Q: The target is Peptidase S24-like from Eubacterium, possibly a single domain of it: MRTKRIQLAEMLPYMVEKLDAQGQVIFTVAGRSMMPTLRDRVDRACIVGAPDCLSKYDMPLYIRDSGQYVLHRVVKVSIDGTYVLRGDHQYFSEPGIRQDQIIGVVKGFWRGGHYISCQNPWYRLYCRIWWLFYPLRYVVLRARGHMGRLMKKTNKNS

The starting minibinder has 73 residues: PPLYETYGLSKKDHEEIERFMKRIFEAMEAGDMKKMKKIRKKMRKKISKETLSNYLAYMDRVVEENGPPFPVQ

Computed backbone of the complex, before any changes:
Amino acid sequence: MRTKRIQLAEMLPYMVEKLDAQGQVIFTVAGRSMMPTLRDRVDRACIVGAPDCLSKYDMPLYIRDSGQYVLHRVVKVSIDGTYVLRGDHQYFSEPGIRQDQIIGVVKGFWRGGHYISCQNPWYRLYCRIWWLFYPLRYVVLRARGHMGRLMKKTNKNS
Amino acid sequence: PPLYETYGLSKKDHEEIERFMKRIFEAMEAGDMKKMKKIRKKMRKKISKETLSNYLAYMDRVVEENGPPFPVQ
Repeated sequence: MRTKRIQLAEMLPYMVEKLDAQGQVIFTVAGRSMMPTLRDRVDRACIVGAPDCLSKYDMPLYIRDSGQYVLHRVVKVSIDGTYVLRGDHQYFSEPGIRQDQIIGVVKGFWRGGHYISCQNPWYRLYCRIWWLFYPLRYVVLRARGHMGRLMKKTNKNS
Repeated sequence: PPLYETYGLSKKDHEEIERFMKRIFEAMEAGDMKKMKKIRKKMRKKISKETLSNYLAYMDRVVEENGPPFPVQ
């Protein structure tokens, strides 16, 4: 039985309709921005429809004004009702994301064949620890950048 | 026979839904969420809930077999 090849253009509207009609959609993530939480082309996420408002540590699927679709983490809910989002593998943050840009939110995900609910208390603790260590990760990433440049000068290009 | 027919979709229904999906994608790509919601409303008025449900089941199979992983940035 032959199945038709699907383009990304067909996948996006299907995902929106599936969310609306059935309440959830499951897909394998591709990209490194949510590492170590969601591994590139390994882990699957269950997305549900967007709630009226997001909470800190939620992982929304949202659309940028550029038309790009992104799955990142809420690191702050601003007083004006916008969100500051950041990928778990990134040190830069993206402020000013509006509720009307939110398509859905991760309910849970699979790691090594095990389903992890985003309401799991141990997962929620992990999120707080990861957030708390962000300033250290920022410093380490900048130091590695400087160290890499110094090592390149001494080892390869003099 | 085409795979969508095993899911209870006529050729006419399949083509009509795909035309709607294309229009929805174009609105999404433009960032026009109001237009996207408007087109989705029109589709739900013209296409029965059962037919749309059959289409989604068909697409589940297609995406599982031939869909790319969803990119995150």

Where do they meet?

A: The binder's helices cover a target helix bearing Tyr14, Glu17, Lys18 and Asp20, while its tail pairs with the backbone of target Thr28 and Ala30. All structures and binding changes here are computed, not measured. Each design modifies the incumbent, the best so far.

Q: Tighter or looser with glutamine in place of binder Thr6, Glu29 and Asn66? Thr6 has no steady contact, Glu29 grazes target Gly67, and Asn66 grazes target Lys4 through Ile6.

A: Neither, by prediction, so the start stays. Gln66 hydrogen-bonds to the backbone of target Lys4 and Ile6, but the tail loses some packing, perhaps offsetting that.

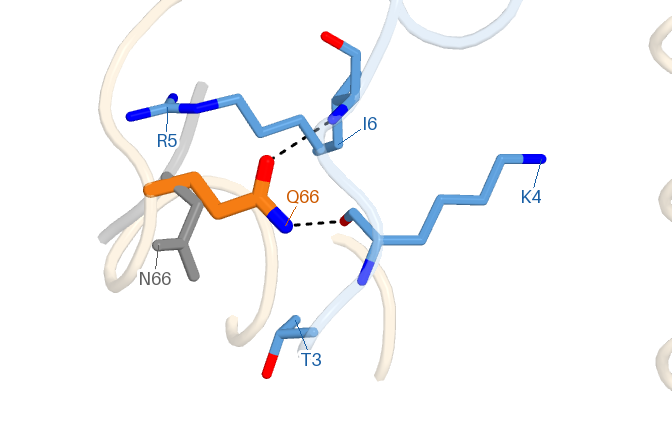
Glutamine (orange) in place of Asn66 (gray), with target Lys4, Arg5 and Ile6 (blue). Only one of the repeated predictions is pictured each time, with dashes for its possible hydrogen bonds; some don't hold up in repeat predictions, and the text doesn't count them.

Q: Suppose glutamine goes in place of Glu29 and Asn66, and asparagine in place of binder Gly67, which brushes target Ile6. An upgrade?

A: Yes, a large predicted upgrade, and the new incumbent. Gln66 makes the same backbone bonds, Asn67 grazes target Thr28, and binder Pro71 and Val72 engage target Tyr69. Comparison with the previous design suggests Asn67 matters, perhaps by restricting a flexible tail, though it is not isolated.

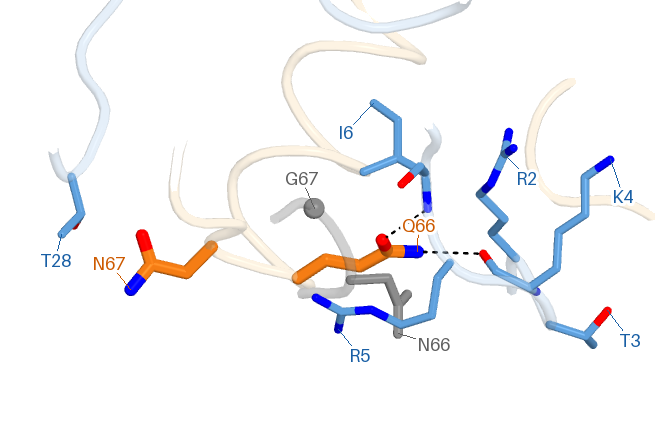
Glutamine in place of Asn66 and asparagine in place of Gly67, with target Lys4, Ile6 and Thr28.

Q: Where does a design stand with threonine in place of Met28, arginine in place of Met43 and methionine in place of Leu56? Met28 touches target Leu12, Val16 and Ile63; the others touch target Glu17, Leu56 also Tyr14.

A: Far behind the incumbent in predicted binding. Arg43 forms a salt bridge with target Glu17, but binder Arg44 loses its own. Met56 adds target Lys18, while Thr28 misses target Val16, possibly weakening the hydrophobic patch.

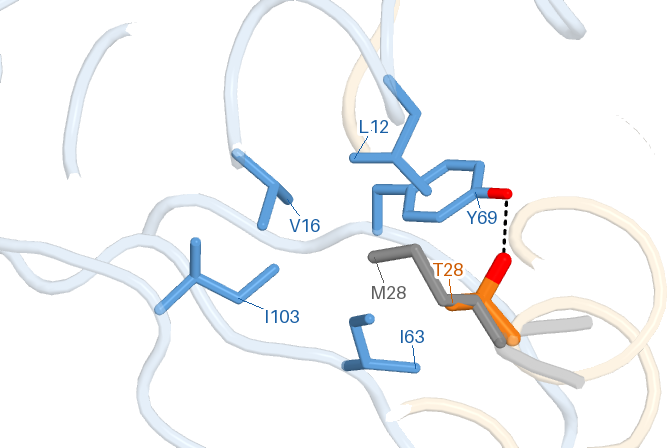
Threonine in place of Met28, with target Leu12, Val16 and Ile63.

Q: Would isoleucine in place of Phe25 and asparagine in place of Asp60 mature affinity? Phe25 covers target Leu8, Ala9, Leu12 and Pro13; Asp60 bonds to target Tyr14 and Lys18.

A: No, they erode predicted affinity. Ile25 trades target Leu8 and Leu12 for Glu10. Asn60 keeps both partners, but the salt bridge to Lys18 becomes a hydrogen bond, a plausible cost.

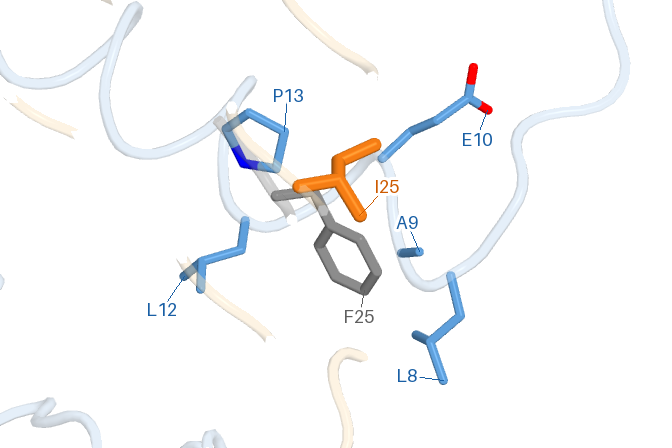
Isoleucine in place of Phe25, with target Ala9, Glu10 and Pro13.

Q: Should glycine in place of Phe25 go into affinity maturation, alongside isoleucine in place of Val63, which rests on target Tyr14?

A: Yes; predicted binding improves, making this the incumbent. Gly25 only skims target Ala9 and Pro13, and binder Ile63 keeps Tyr14. Binder Met28 and Asn67 gain hydrogen bonds to target Tyr69 and Thr28 respectively. Removing the ring may let the binder settle differently, but either substitution could be responsible.

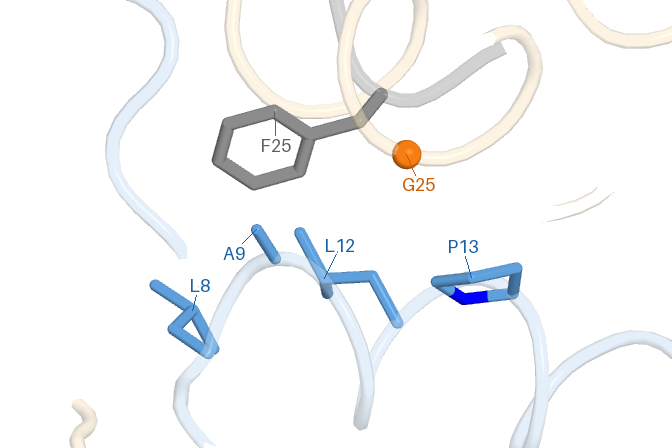
Glycine in place of Phe25, with target Ala9, Leu12 and Pro13.

Q: Tighter or looser with histidine in place of Gln29, methionine in place of Arg40 and alanine in place of Leu56? On the target, Gln29 touches Ala9, Arg40 holds Val16, Glu17 and Asp20, and Leu56 touches Glu17.

A: Looser, as modelled. His29 leaves Ala9, and Ala56 makes a backbone hydrogen bond to target Tyr14. Met40 keeps its neighbours but cannot form salt bridges, which probably contributes.

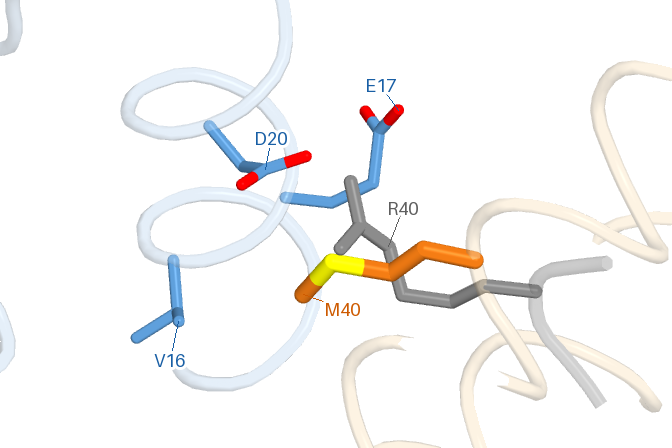
Methionine in place of Arg40, with target Val16, Glu17 and Asp20.

Q: Suppose methionine goes in place of Gln29 and leucine in place of Phe70, which nestles among target Leu8, Met11, Leu12, Met15, Phe27 and Leu61. An upgrade?

A: More of a wash, by prediction, so the incumbent stays. Leu70 fills less of the pocket but keeps the backbone bonds to target Thr28 and Ala30. Met29 touches target Leu8 as well as Ala9, possibly compensating.

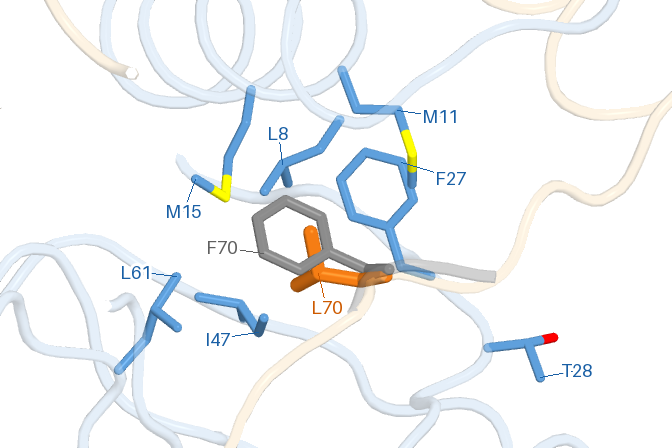
Leucine in place of Phe70, with target Met11, Phe27 and Leu61.

Q: Where does binding stand with leucine in place of the salt-bridging Arg40 and phenylalanine in place of Pro68, which lies against target Ile6 and Met11?

A: Far behind, as computed. Leu40 loses the salt bridges. Phe68 keeps proline's partners, but binder Asn67 loses its bond to target Thr28, so both charge and tail shape may matter.

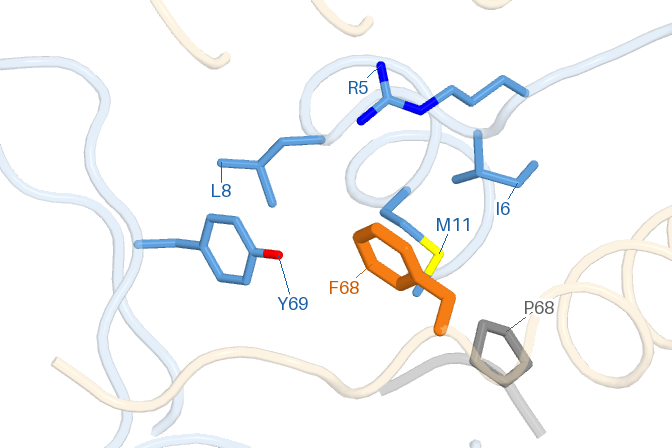
Phenylalanine in place of Pro68, with target Ile6 and Met11.

Q: Would glutamine in place of Met28 and arginine in place of Gln73 mature affinity? Met28 contacts target Leu12, Val16 and Tyr69; Gln73 contacts target Ser33, Tyr69 and Val70.

A: No, predicted affinity falls sharply. Arg73 keeps those contacts and adds target Gln68 and His72, while Gln28 trades target Val16 for Pro13. A polar amide may suit that hydrophobic patch poorly.

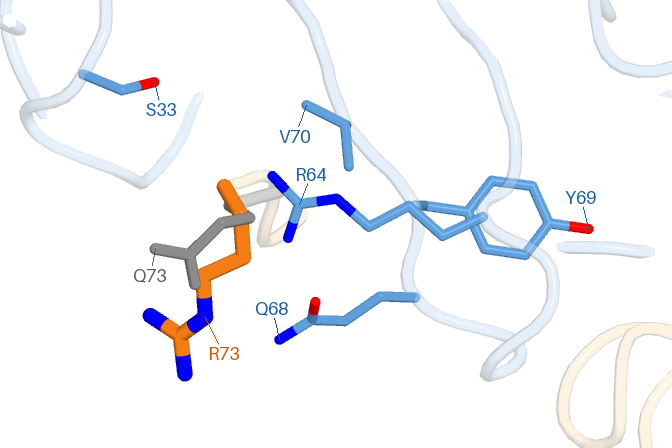
Arginine in place of Gln73, with target Ser33, Gln68 and Val70.

Q: Should maturation include serine in place of Met33, histidine in place of Asn67 and isoleucine in place of the pocket-filling Phe70? Met33 grazes target Ile63 and Tyr69; Asn67 bonds to target Thr28.

A: No; they are predicted to undermine binding badly. Binder Ser33 and His67 have no steady contacts. Ile70 retains some packing but loses its backbone pairing, suggesting a less secure tail.

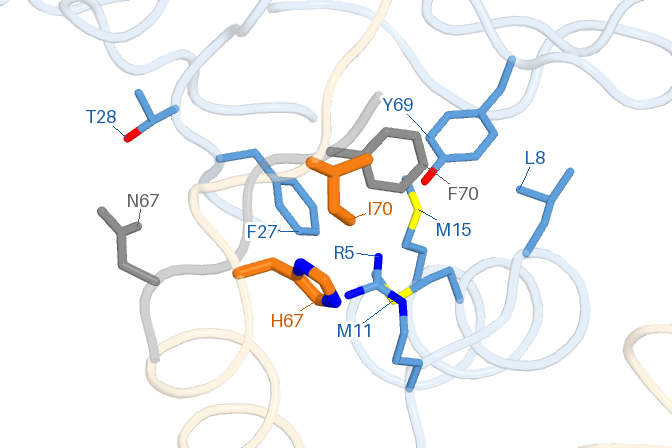
Isoleucine in place of Phe70 and histidine in place of Asn67, with target Met11, Phe27 and Thr28.

Q: Tighter or looser with leucine in place of Phe70 and asparagine in place of Gln66, which bonds to the backbone of target Lys4 and Ile6?

A: Much looser, by prediction. Leu70 keeps its backbone pairing, while the shorter Asn66 only grazes Lys4. Since leucine is tolerated alongside Met29, lost reach at 66 is the likelier cause, although Gln66 brings no net gain in the first design, so context seems to matter.

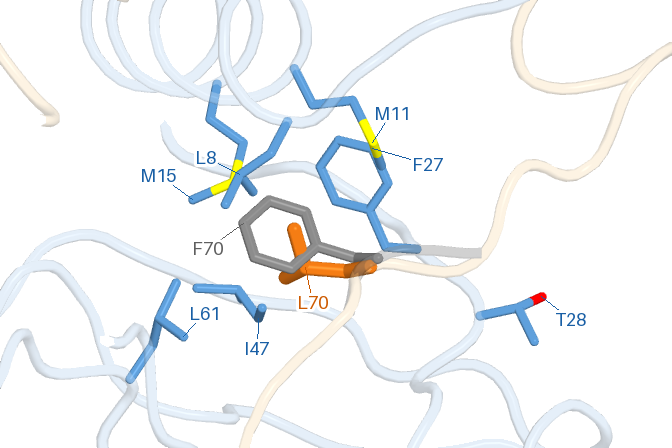
Leucine in place of Phe70, with target Met11, Met15 and Phe27.

Q: Suppose tyrosine goes in place of Gln66 and arginine in place of Val72, which pairs with target Ala30 and touches target Tyr69 through Leu71. An upgrade?

A: No, a large predicted downgrade. Tyr66 finds no steady partner, and Arg72 retains only a backbone bond, now to Tyr69. Both ends of the tail probably lose anchorage.

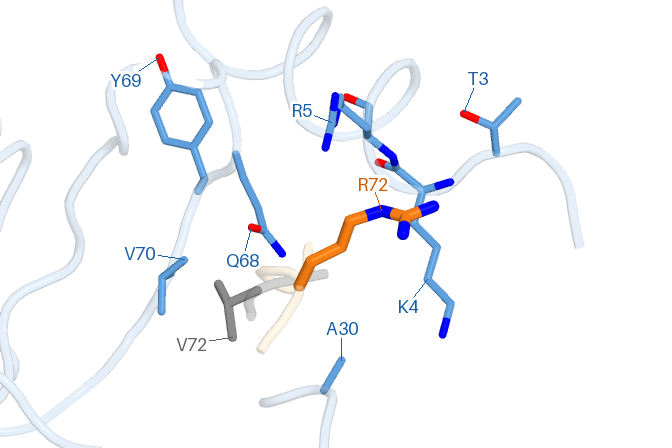
Arginine in place of Val72, with target Ala30, Tyr69 and Val70.

Q: Where does a design stand with histidine in place of Gln29, aspartate in place of Arg40 and valine in place of Pro68? Their target partners include Ala9, Glu17 and Met11 respectively.

A: Far behind in modelled binding. His29 leaves Ala9, and Val68 loses Met11. Asp40 puts a negative charge beside Glu17, likely turning attraction into repulsion.

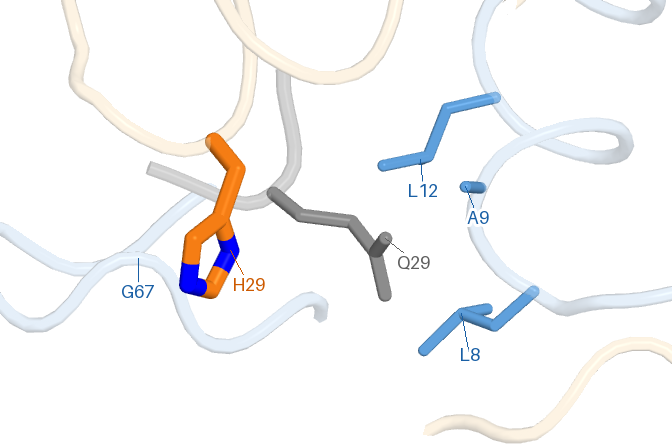
Histidine in place of Gln29, with target Ala9 and Gly67.

Q: Would asparagine in place of Arg40, alanine in place of Met43 and leucine in place of Phe70 mature affinity? The first two positions contact target Glu17.

A: No, computed affinity declines. Asn40 hydrogen-bonds to Glu17, Ala43 loses contact, and Leu70 fills less of its pocket. A neutral hydrogen bond is probably a poor replacement for arginine's salt bridges.

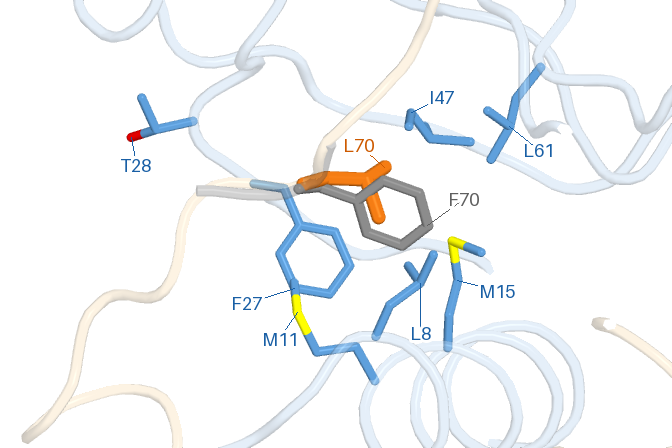
Leucine in place of Phe70, with target Met11, Phe27 and Leu61.

Q: Should maturation include phenylalanine in place of Pro68 and asparagine in place of Arg44, which forms salt bridges with target Glu17 and Asp20?

A: No; predicted binding suffers greatly. Asn44 has no steady contact, while Phe68 still touches target Ile6 and Met11. Lost charge pairing is a likely cause, though proline's rigidity may also be missed.

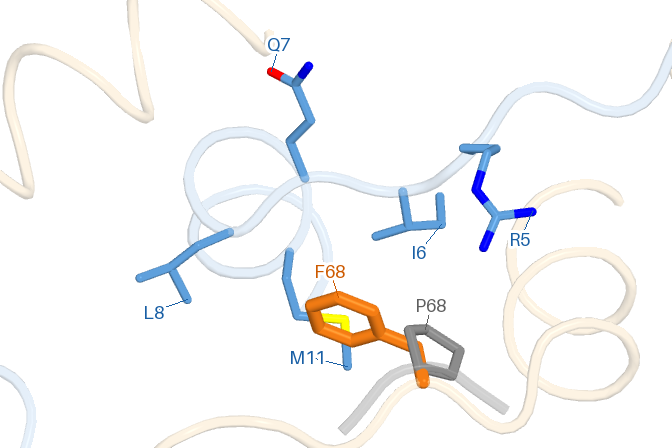
Phenylalanine in place of Pro68, with target Ile6, Leu8 and Met11.

Q: Tighter or looser with alanine in place of binder Leu56 and Ile63, and threonine in place of Val72? Their target partners include Glu17, Tyr14 and Leu71 respectively.

A: Much looser, by prediction. No reliable bound arrangement emerges, so contacts cannot explain the result, though each substitution removes hydrophobic surface.

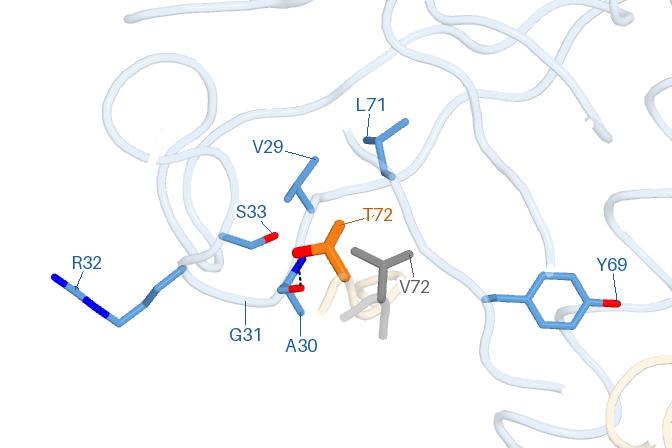
Threonine in place of Val72, with target Ala30, Tyr69 and Leu71.

Q: Suppose serine goes in place of Leu52, which brushes target Glu17, and tyrosine in place of the backbone-binding Gln66. An upgrade?

A: No, a steep predicted downgrade. Neither new residue holds a steady contact. Losing glutamine's hydrogen bonds is a plausible cause, and serine may also destabilize the helix.

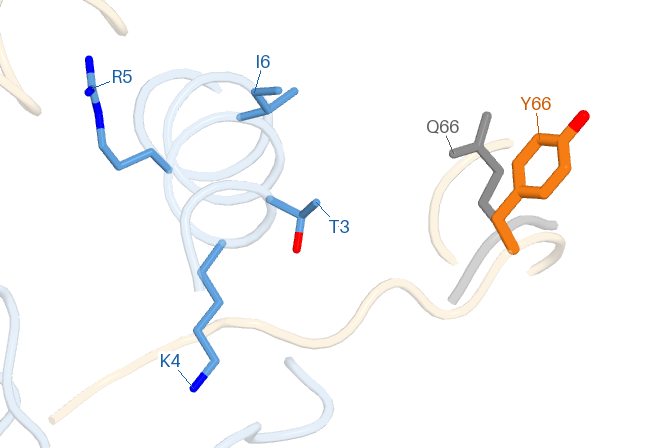
Tyrosine in place of Gln66, with target Lys4, Arg5 and Ile6.

Q: Where does binding stand with isoleucine in place of both Met59 and Pro71, which touch target Tyr14 and Leu8 respectively?

A: Far behind, as computed. Both keep their partners, with Ile59 adding target Ile6 and Ile71 target Ala30, so those contacts do not explain it. Binder Gln73 loses its backbone pairing with target Tyr69, hinting at a distorted tail.

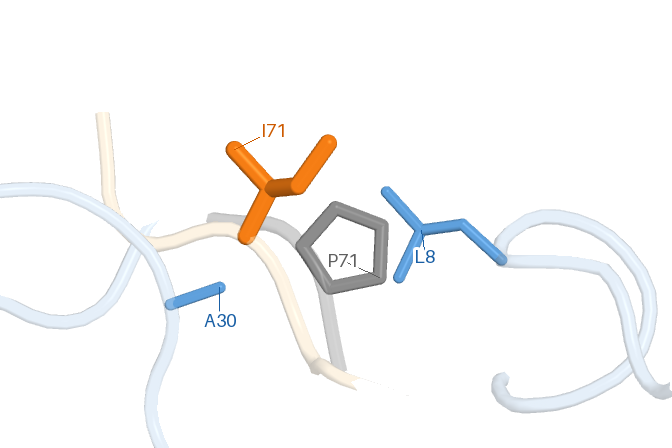
Isoleucine in place of Pro71, with target Leu8 and Ala30.

Q: Would tyrosine in place of both the salt-bridging Arg44 and the pocket-filling Phe70 mature affinity?

A: No, it severely erodes predicted affinity. Tyr44 hydrogen-bonds to target Glu17 but offers no charge. Tyr70 loses some packing and the backbone bond to target Ala30, perhaps because its hydroxyl fits the nonpolar pocket poorly.

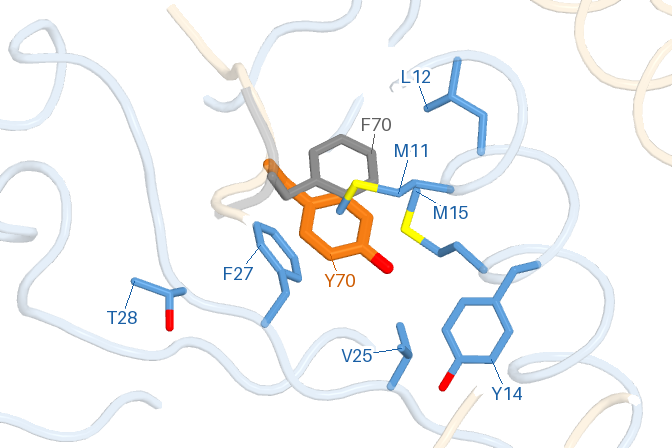
Tyrosine in place of Phe70, with target Met11, Met15 and Phe27.

Q: Which design is best overall?

A: The incumbent carrying Gly25, Gln29, Ile63, Gln66 and Asn67 is predicted to bind far better than the start, with a confidently modelled interface: PPLYETYGLSKKDHEEIERFMKRIGEAMQAGDMKKMKKIRKKMRKKISKETLSNYLAYMDRVIEEQNPPFPVQ

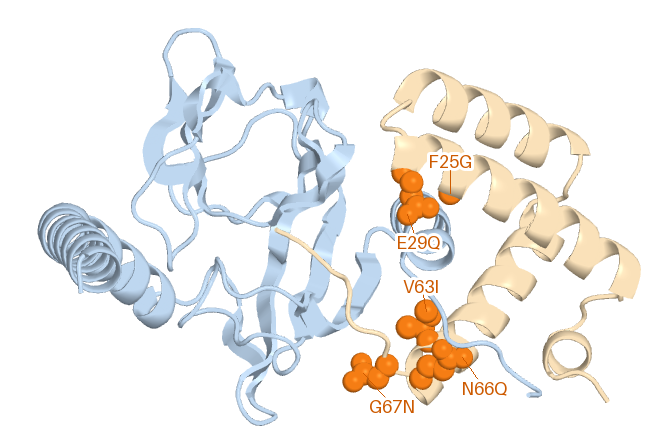
The final complex, with the target pale blue, the binder pale orange and side chains that differ from the start as orange spheres.

Q: What does this target want from a binder?

A: Because substitutions come in groups, each preference is an inference. Against the target helix, the predictions favor complementary charges: binder Arg40 and Arg44 facing target Glu17 and Asp20, and binder Asp60 facing target Lys18. They also favor hydrophobic side chains at binder positions 28, 56 and 63, while position 25 needs no large ring.

Approaching the tail, they favor Gln66 together with Asn67, amides that reach the target's N-terminal backbone and Thr28. The tail does best with prolines at 68 and 71, and with nonpolar Phe70 and Val72 packing while their backbones pair with the target strand; leucine at 70 can be tolerated. The predictions argue against neutralizing or reversing the charges, putting polar groups at 28, 70 or 72, and replacing Gln66 with a shorter or aromatic side chain.